# A minibinder on a bacterial ATPase, side chain by side chain

The starting design was a helical minibinder of 90 residues that lay with its third helix against an ATPase from a Betaproteobacteria bacterium. Every structure and outcome here was computed, and none was measured in an assay.

Target sequence: MFSRRTDAPLVNVIYIRTTPRALWNALTLPQFTRQYYVGLELRAELKRGGRFDYMHRAELHGRPGAGVEGVVIEVNPRKRLVHSFEPKFVEDKPSRVTYEIEPMGLVCKLTVTHDQFPRGGATFEAVKEGWPEILSSLKSLLETGEALVIPRNP

Starting binder: SEPEEYARYRGAVQRLVRLVERGEPENAGANIAILRRVQRSMFTFRELLMLWYLLDSAEASDDLDEILELYERVLRIVQRAERRAAARRR

This is the structural model for those sequences.
Amino acid sequence: MFSRRTDAPLVNVIYIRTTPRALWNALTLPQFTRQYYVGLELRAELKRGGRFDYMHRAELHGRPGAGVEGVVIEVNPRKRLVHSFEPKFVEDKPSRVTYEIEPMGLVCKLTVTHDQFPRGGATFEAVKEGWPEILSSLKSLLETGEALVIPRNP
Amino acid sequence: SEPEEYARYRGAVQRLVRLVERGEPENAGANIAILRRVQRSMFTFRELLMLWYLLDSAEASDDLDEILELYERVLRIVQRAERRAAARRR
């Protein structure tokens, strides 16, 4: 079956007491992503066409492997980052993620847009509840120094 | 139905474990195919990441003891998700 249109975008907006530089670093450096991005370390070359891969940590799991692969589509440091989202947790075609940082004094507004989901694919449902958890953990990390541990029901 | 889907996943993993215990990991394909299909919201994002990683690791391994441990980890994730789903329905 071939998709004829994408699902509506997933848009998540949060406000974080942080600077654009600190937020950018947390979005792009492995020592930060491994704390809030479901345990995955980002391996990225931040230029158009560069790799953008979230990796399982080999030192914890014994084997290298990506959870999400991608390429950088657009990069404007401390302002905007666009990358493809190629899942390694469902069988699906690529989608797109856009991070936008807007400074507002002592606060940054972060908008994360995940769009271009293949219609009828599995990625949308798999990540829909994941984004709020990831972003809540990111906010906690930047504001308190500790990412959230979100307990599973029950 | 959601309970039937969890039972299908659990059964597939249990069959994988039995295949490895008999020394026949090469016969895994049909059960792996079941496990790689995503059913609506059966697992959290973190669980899906780990399930696929564990399955990939098992497929890459030539060590029967390692493969068994990896599939047993898959089974525990599926059982935990199944118990969580059952608790939400009560």
């Amino acid at each position: 079956m071939f998709s004829r249109r994408t699902d509506a975008p997933l848009v998540n907006v949060i406000y974080i007491r942080t600077t654009p530089r600190a937020l950018w670093n947390a979005l792009t450096l492995p020592q930060f992503t491994r704390q809030y991005y479901v345990g995955l370390e980002l391996r990225a070359e931040l230029k158009r066409g560069g790799r953008f891969d979230y990796m399982h940590r080999a030192e914890l799991h014994g084997r290298p492997g990506a959870g999400v692969e991608g390429v950088v589509i657009e990069v404007n440091p401390r302002k905007r980052l666009v990358h493809s989202f190629e899942p390694k947790f469902v069988e699906d075609k690529p989608s797109r993620v856009t991070y936008e940082i807007e400074p507002m004094g002592l606060v940054c507004k972060l908008t994360v847009t995940h769009d271009q989901f293949p219609r009828g694919g599995a990625t949308f449902e798999a990540v829909k509840e994941g984004w709020p958890e990831i972003l809540s953990s990111l906010k906690s990390l930047l504001e308190t120094g500790e990412a959230l541990v979100i307990p599973r029901n029950p | 139905s959601e309970p039937e889907e969890y039972a299908r996943y659990r059964g597939a993993v249990q069959r994988l474990v039995r295949l490895v215990e008999r020394g026949e990991p090469e016969n895994a394909g049909a059960n792996i195919a079941i496990l790689r299909r995503v059913q609506r919201s059966m697992f959290t994002f973190r669980e899906l990441l780990m399930l696929w990683y564990l399955l990939d690791s098992a497929e890459a391994s030539d060590d029967l003891d390692e493969i068994l441990e990896l599939y047993e980890r898959v089974l525990r994730i599926v059982q935990r998700a199944e118990r969580r789903a059952a608790a939400r329905r009560r």

On helix 3, the binder's F45, L48 and L49 covered a hydrophobic patch around target V38 and F89. Beside them, binder R46 hydrogen-bonded to the backbone of target V38, W52 lay against the target stretch from K88 to E91, and Y53 met target H56, H61 and R63. In the preceding loop, binder R40 rested on target E125. From helix 4, binder E66 formed a salt bridge with target R63, while R84 and A87 touched target P154.

## Helix 3 and the loop before it

In round 1, the R46F/L49H variant lost predicted affinity relative to the start. Binder F46 reached target R152 but gave up the hydrogen bond to target V38, and H49 lost the leucine's contact with target L40. A polar ring probably suited that hydrophobic patch poorly, though either substitution could have been responsible.

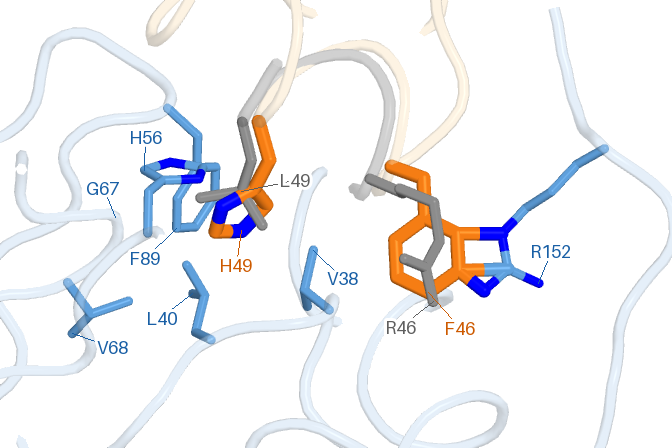
R46F/L49H near target V38, L40, F89 and R152, with old side chains in gray, new ones in orange and target residues in blue. Only one of the repeated predictions is pictured each time, with dashes for its possible hydrogen bonds; only those that persist from model to model count as bonds in the text.

Round 2, F45G/W52V, yielded a binder predicted to grip the target far less firmly than the start. No reliable pose emerged. Binder F45 had nestled among target V38, F89, V127 and I134, and W52 had covered K88 and F89, so losing both rings presumably removed too much packing surface.

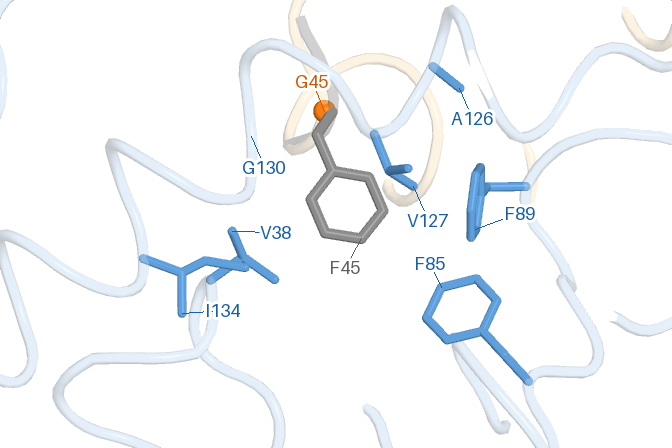
F45G laid onto the earlier design's pose, among target V38, F89, V127 and I134.

In round 3, Q39L/R40V made the binder bind better, according to the prediction. Position 39 had no lasting target contact before or after. At position 40, arginine had touched only target E125, whereas valine also reached F89, A122 and A126, suggesting that a compact hydrophobic side chain fitted this edge of the patch. Binder F45 and W52 also adjusted their contacts. Both substitutions were carried forward in the current lead.

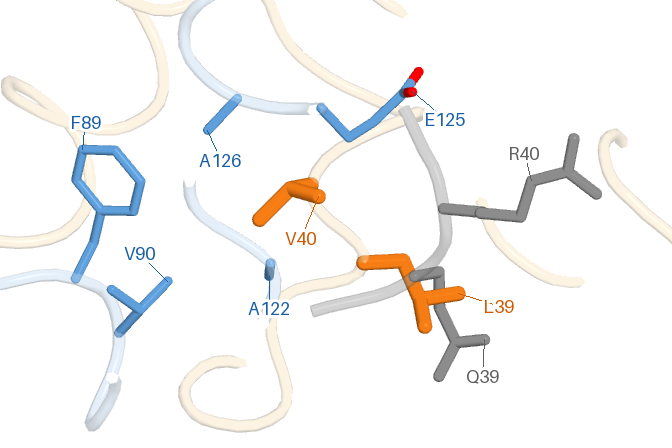
Q39L/R40V with the old binder laid onto the new pose, near target F89, A122, E125 and A126.

In round 4, the L49H/M50Q/W52S change decreased the computed affinity. Binder H49 again missed target L40, and Q50 lost the methionine's contact with target H61. Binder S52 kept a hydrogen bond to the backbone of target K88 but no longer packed against that residue. Thinner packing along the helix was a plausible cause.

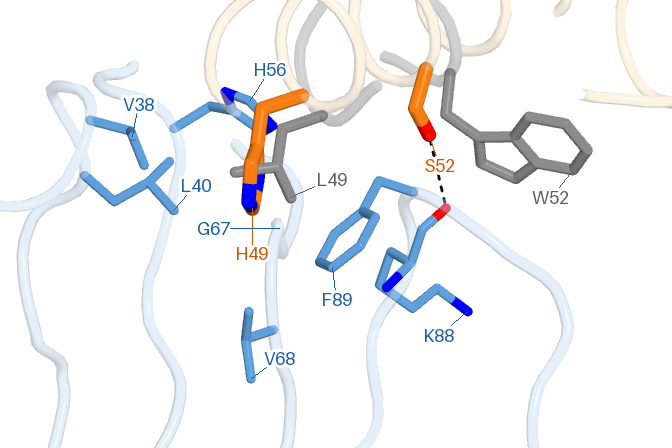
L49H and W52S beside target V38, L40, K88 and F89.

Round 5's V40I/R84S variant was expected to bind about as tightly as the current lead. Isoleucine met the same target residues as valine, so there was apparently room for an extra carbon. Binder S84 hydrogen-bonded to the backbone of target N153 and binder E47 gained a salt bridge with target R152, while binder R46 lost its bond to V38. Neither substitution was kept.

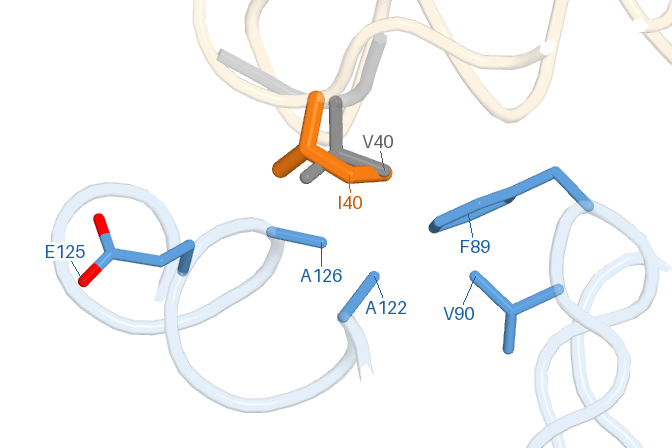
V40I beside target F89, A122, E125 and A126.

## Helix 4 and the rim of the patch

In round 6, the W52H/R73E/S80-bearing variant, W52H/R73E/R80S, gained predicted affinity and became the current lead. Binder H52 still lay against target K88 and F89, although without the tryptophan's hydrogen bond. Binder E73, like the arginine before it, only brushed target H61. At position 80, a glancing contact with target P154 gave way to a hydrogen bond with N153. That bond may have helped, as may less positive charge facing a site with several basic residues, but no substitution was tested alone.

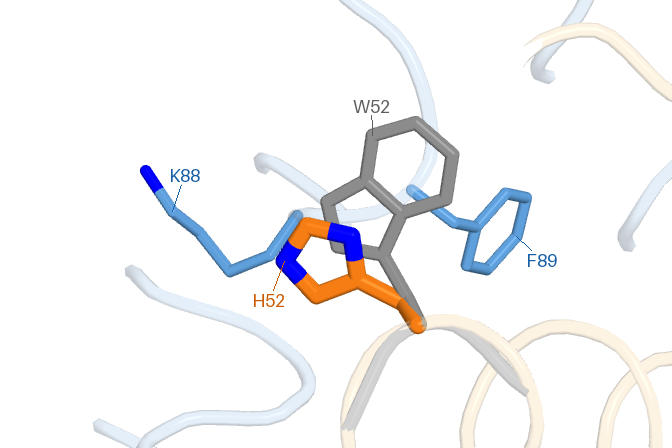
W52H beside target K88 and F89.

Round 7, Y53R/R83V, gave a binder modelled to grip far less firmly than the current lead. Binder R53 kept the contact with target H56 and the hydrogen bond to the R63 backbone, and even added contacts with A58 and L60, but it stopped packing against R63. Binder V83 lost a faint touch on target P154. The contacts alone did not explain so large a drop, although a positive charge next to target R63 may have been costly.

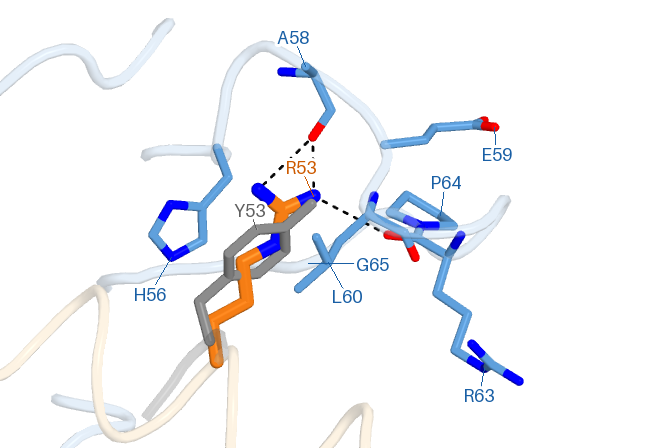
Y53R among target H56, A58, L60 and R63.

In round 8, V40W/E73Y/R84Y made predicted binding far worse, and the binder could not be placed with confidence. Binder E73 and R84 had only grazed the target, while V40 had sat against target A122 and E125. Tryptophan may have been too bulky there, though the tyrosines could also have contributed.

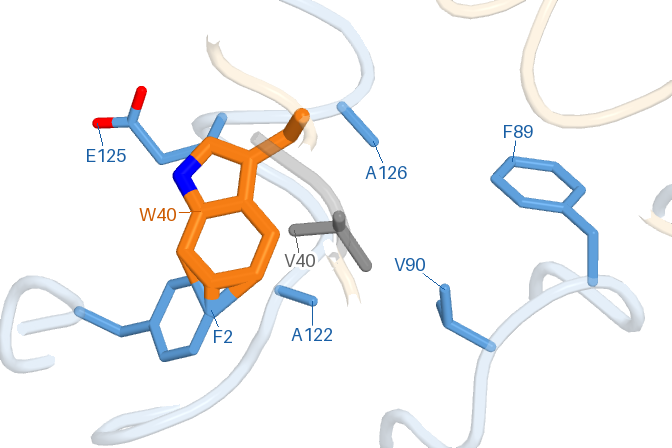
V40W near target F89, A122, E125 and A126.

## The middle of helix 3 and its flanks

Round 9's L49T/H52E change sharply decreased the predicted affinity and left no dependable pose. Binder L49 had fitted among target V38, L40, G67 and F89, and H52 had leaned on K88 and F89. Threonine is shorter and more polar than leucine, and glutamate puts a negative charge where a ring had been, so both probably covered this surface poorly.

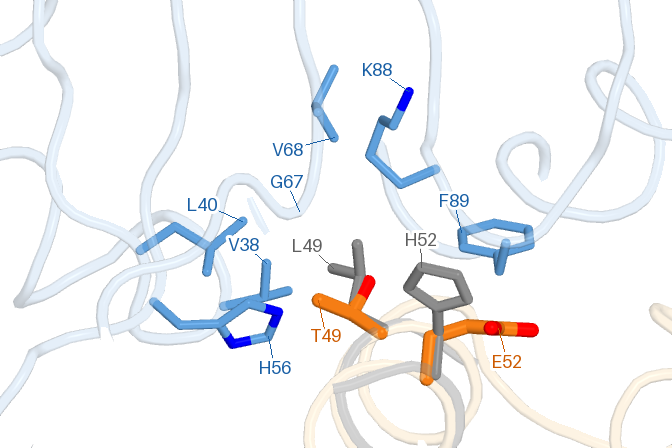
L49T/H52E laid onto the earlier design's pose, near target V38, L40, K88 and F89.

In round 10, the L49K/H52N variant was expected to bind far more weakly than the current lead. Again the pose was too uncertain to read. Lysine in the leucine's place would have brought a charge among target V38, L40 and F89, where shedding its water would likely be expensive, and asparagine offered F89 no ring.

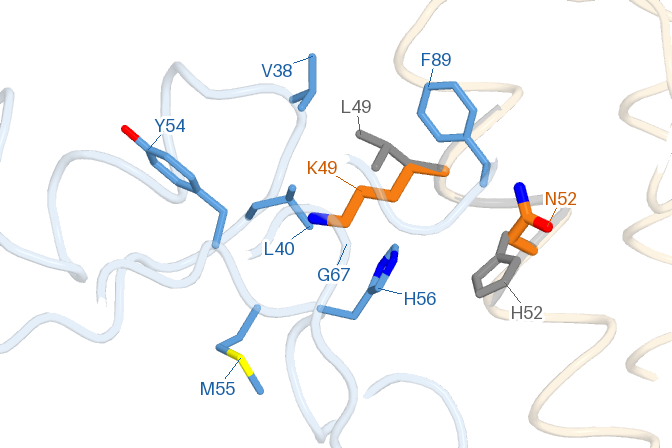
L49K/H52N laid onto the earlier design's pose, near target V38, L40, G67 and F89.

The S61Q/S80T/R84D variant of round 11 lost a great deal of predicted affinity, with no convincing placement on the target. Binder S80 had hydrogen-bonded to target N153, while S61 had merely skimmed target R63, and R84 had done the same at target R152 and P154. Such light contacts did not account for the size of the loss.

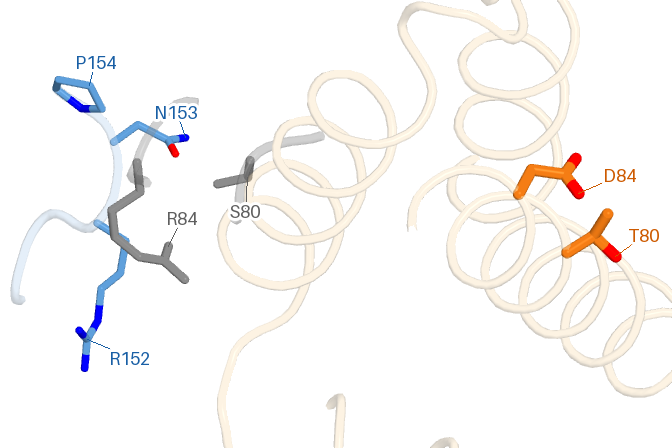
S80T and R84D laid onto the earlier design's pose, beside target R152, N153 and P154.

Round 12, S41V/Y53Q/E66D, yielded a binder predicted to hold the target less firmly. Binder V41 touched target E125 as serine had. Binder Q53 hydrogen-bonded to target H56 but let go of R63, and the shorter D66 lost its salt bridge to that same arginine. Releasing target R63 seemed the likeliest cost.

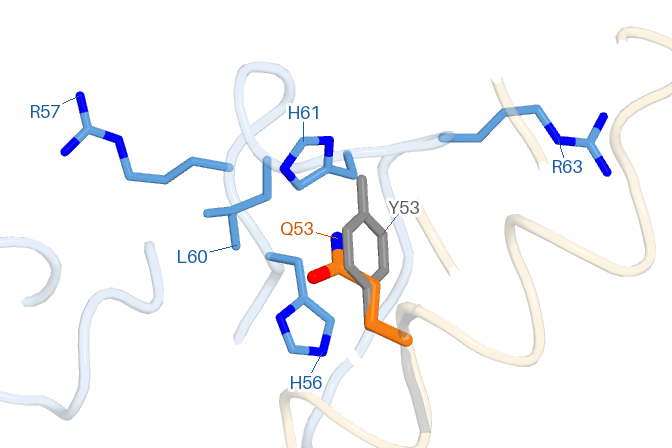
Y53Q near target H56, H61 and R63.

## The side chains around target F89

In round 13, S41N/H52F made the modelled binding worse. Binder N41 kept only a trace of the serine's contact with target E125, and F52 lay against target F89 without reaching K88 as histidine had. Either loss could have mattered.

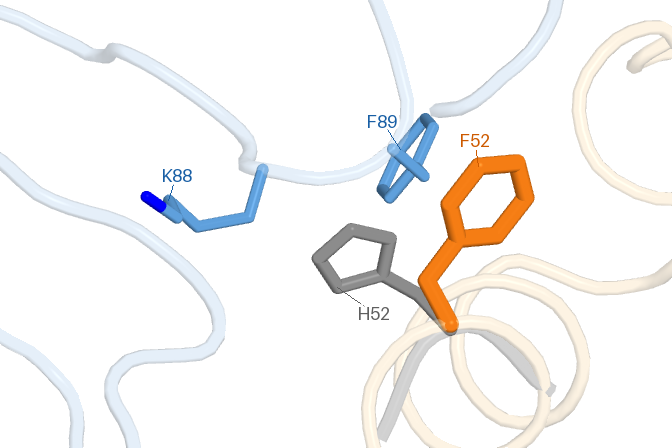
H52F beside target K88 and F89.

In round 14, the H52Y/S80N change lowered the computed affinity. Binder Y52 still met target K88 and F89, and N80 still hydrogen-bonded to target N153. The only visible loss lay next door, where binder Y53 stopped packing against target R63, so the contacts offered at best a partial explanation.

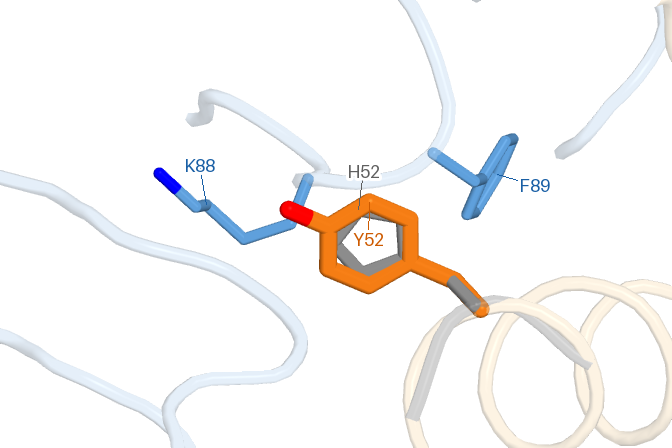
H52Y beside target K88 and F89.

Round 15's V40L/L49W/R84D variant was expected to bind much more weakly than the current lead, and it gave no trustworthy pose. Tryptophan may have overfilled the space that binder L49 had occupied between target V38, L40, G67 and F89. However, the binder had also exchanged its valine against target A122 and E125 and reversed a charge near target R152, so the cause remained open.

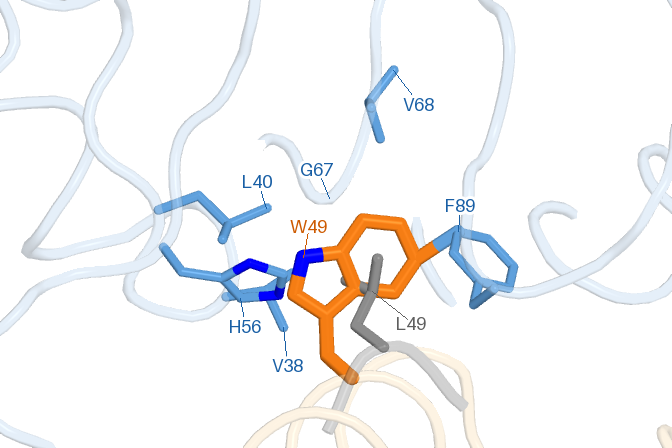
L49W among target V38, L40, G67 and F89.

In round 16, the F45M/Y53H/S61Q variant lost predicted affinity. Binder M45 still reached target F89, V127 and I134, but no longer V38 or F85. Binder H53 preserved the tyrosine's contacts, and Q61 lost a slight touch on target R63. A slender methionine probably filled the pocket less completely than a phenyl ring.

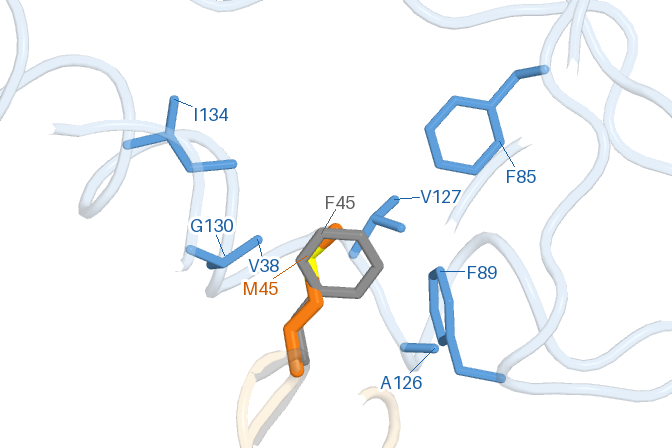
F45M among target V38, F85, F89, V127 and I134.

Round 17, F45Y/S80R, produced a binder predicted to grip less firmly than the current lead. Binder Y45 kept the phenylalanine's contacts and added a hydrogen bond to target Y37, while R80 lost the serine's bond to target N153. That loss, or the cost of burying a hydroxyl, may have outweighed the new bond.

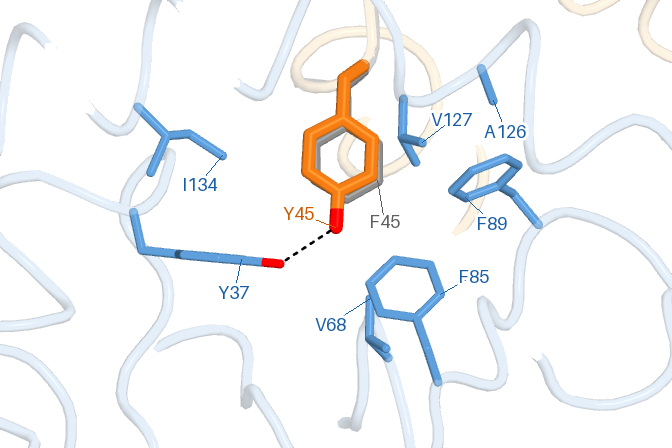
F45Y among target Y37, F85, F89, V127 and I134.

## The whole interface

The best design overall was the lead from round 6, which carried Q39L/R40V/W52H/R73E/R80S and was predicted to bind far better than the start.

Its sequence: SEPEEYARYRGAVQRLVRLVERGEPENAGANIAILRRVLVSMFTFRELLMLHYLLDSAEASDDLDEILELYEEVLRIVQSAERRAAARRR

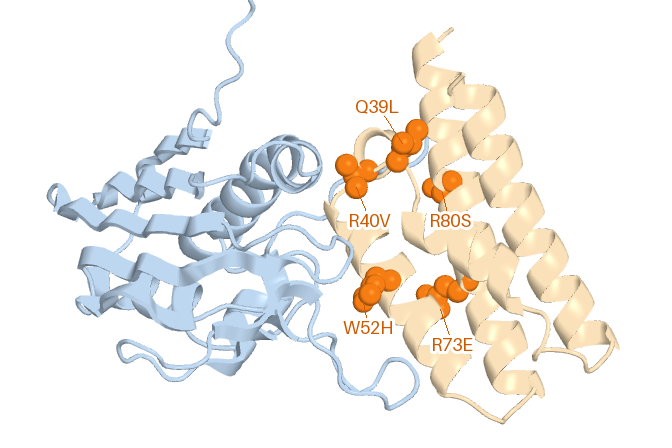
The final complex, with the target in pale blue, the binder in pale orange and side chains that differ from the start as orange spheres.

So what did this target want from a binder? The predictions favored a hydrophobic center on helix 3, with phenylalanine at 45 and leucine at 49 against the patch around target V38 and F89, supported by the untested L48. At binder position 40 they favored a compact, branched side chain, either valine or isoleucine.

Around that center, they favored binder H52 against target K88 and F89, binder Y53 and E66 holding target R63, and binder S80 hydrogen-bonding to target N153. Because substitutions always came in groups, each preference remained an inference.

The variants to avoid, by these predictions, were those that removed the ring at binder position 45, put a polar, charged or oversized residue at 49, crowded 40 with tryptophan, or replaced the ring at 53 with arginine or glutamine. Extra hydrogen bonds alone were no guarantee of better predicted binding.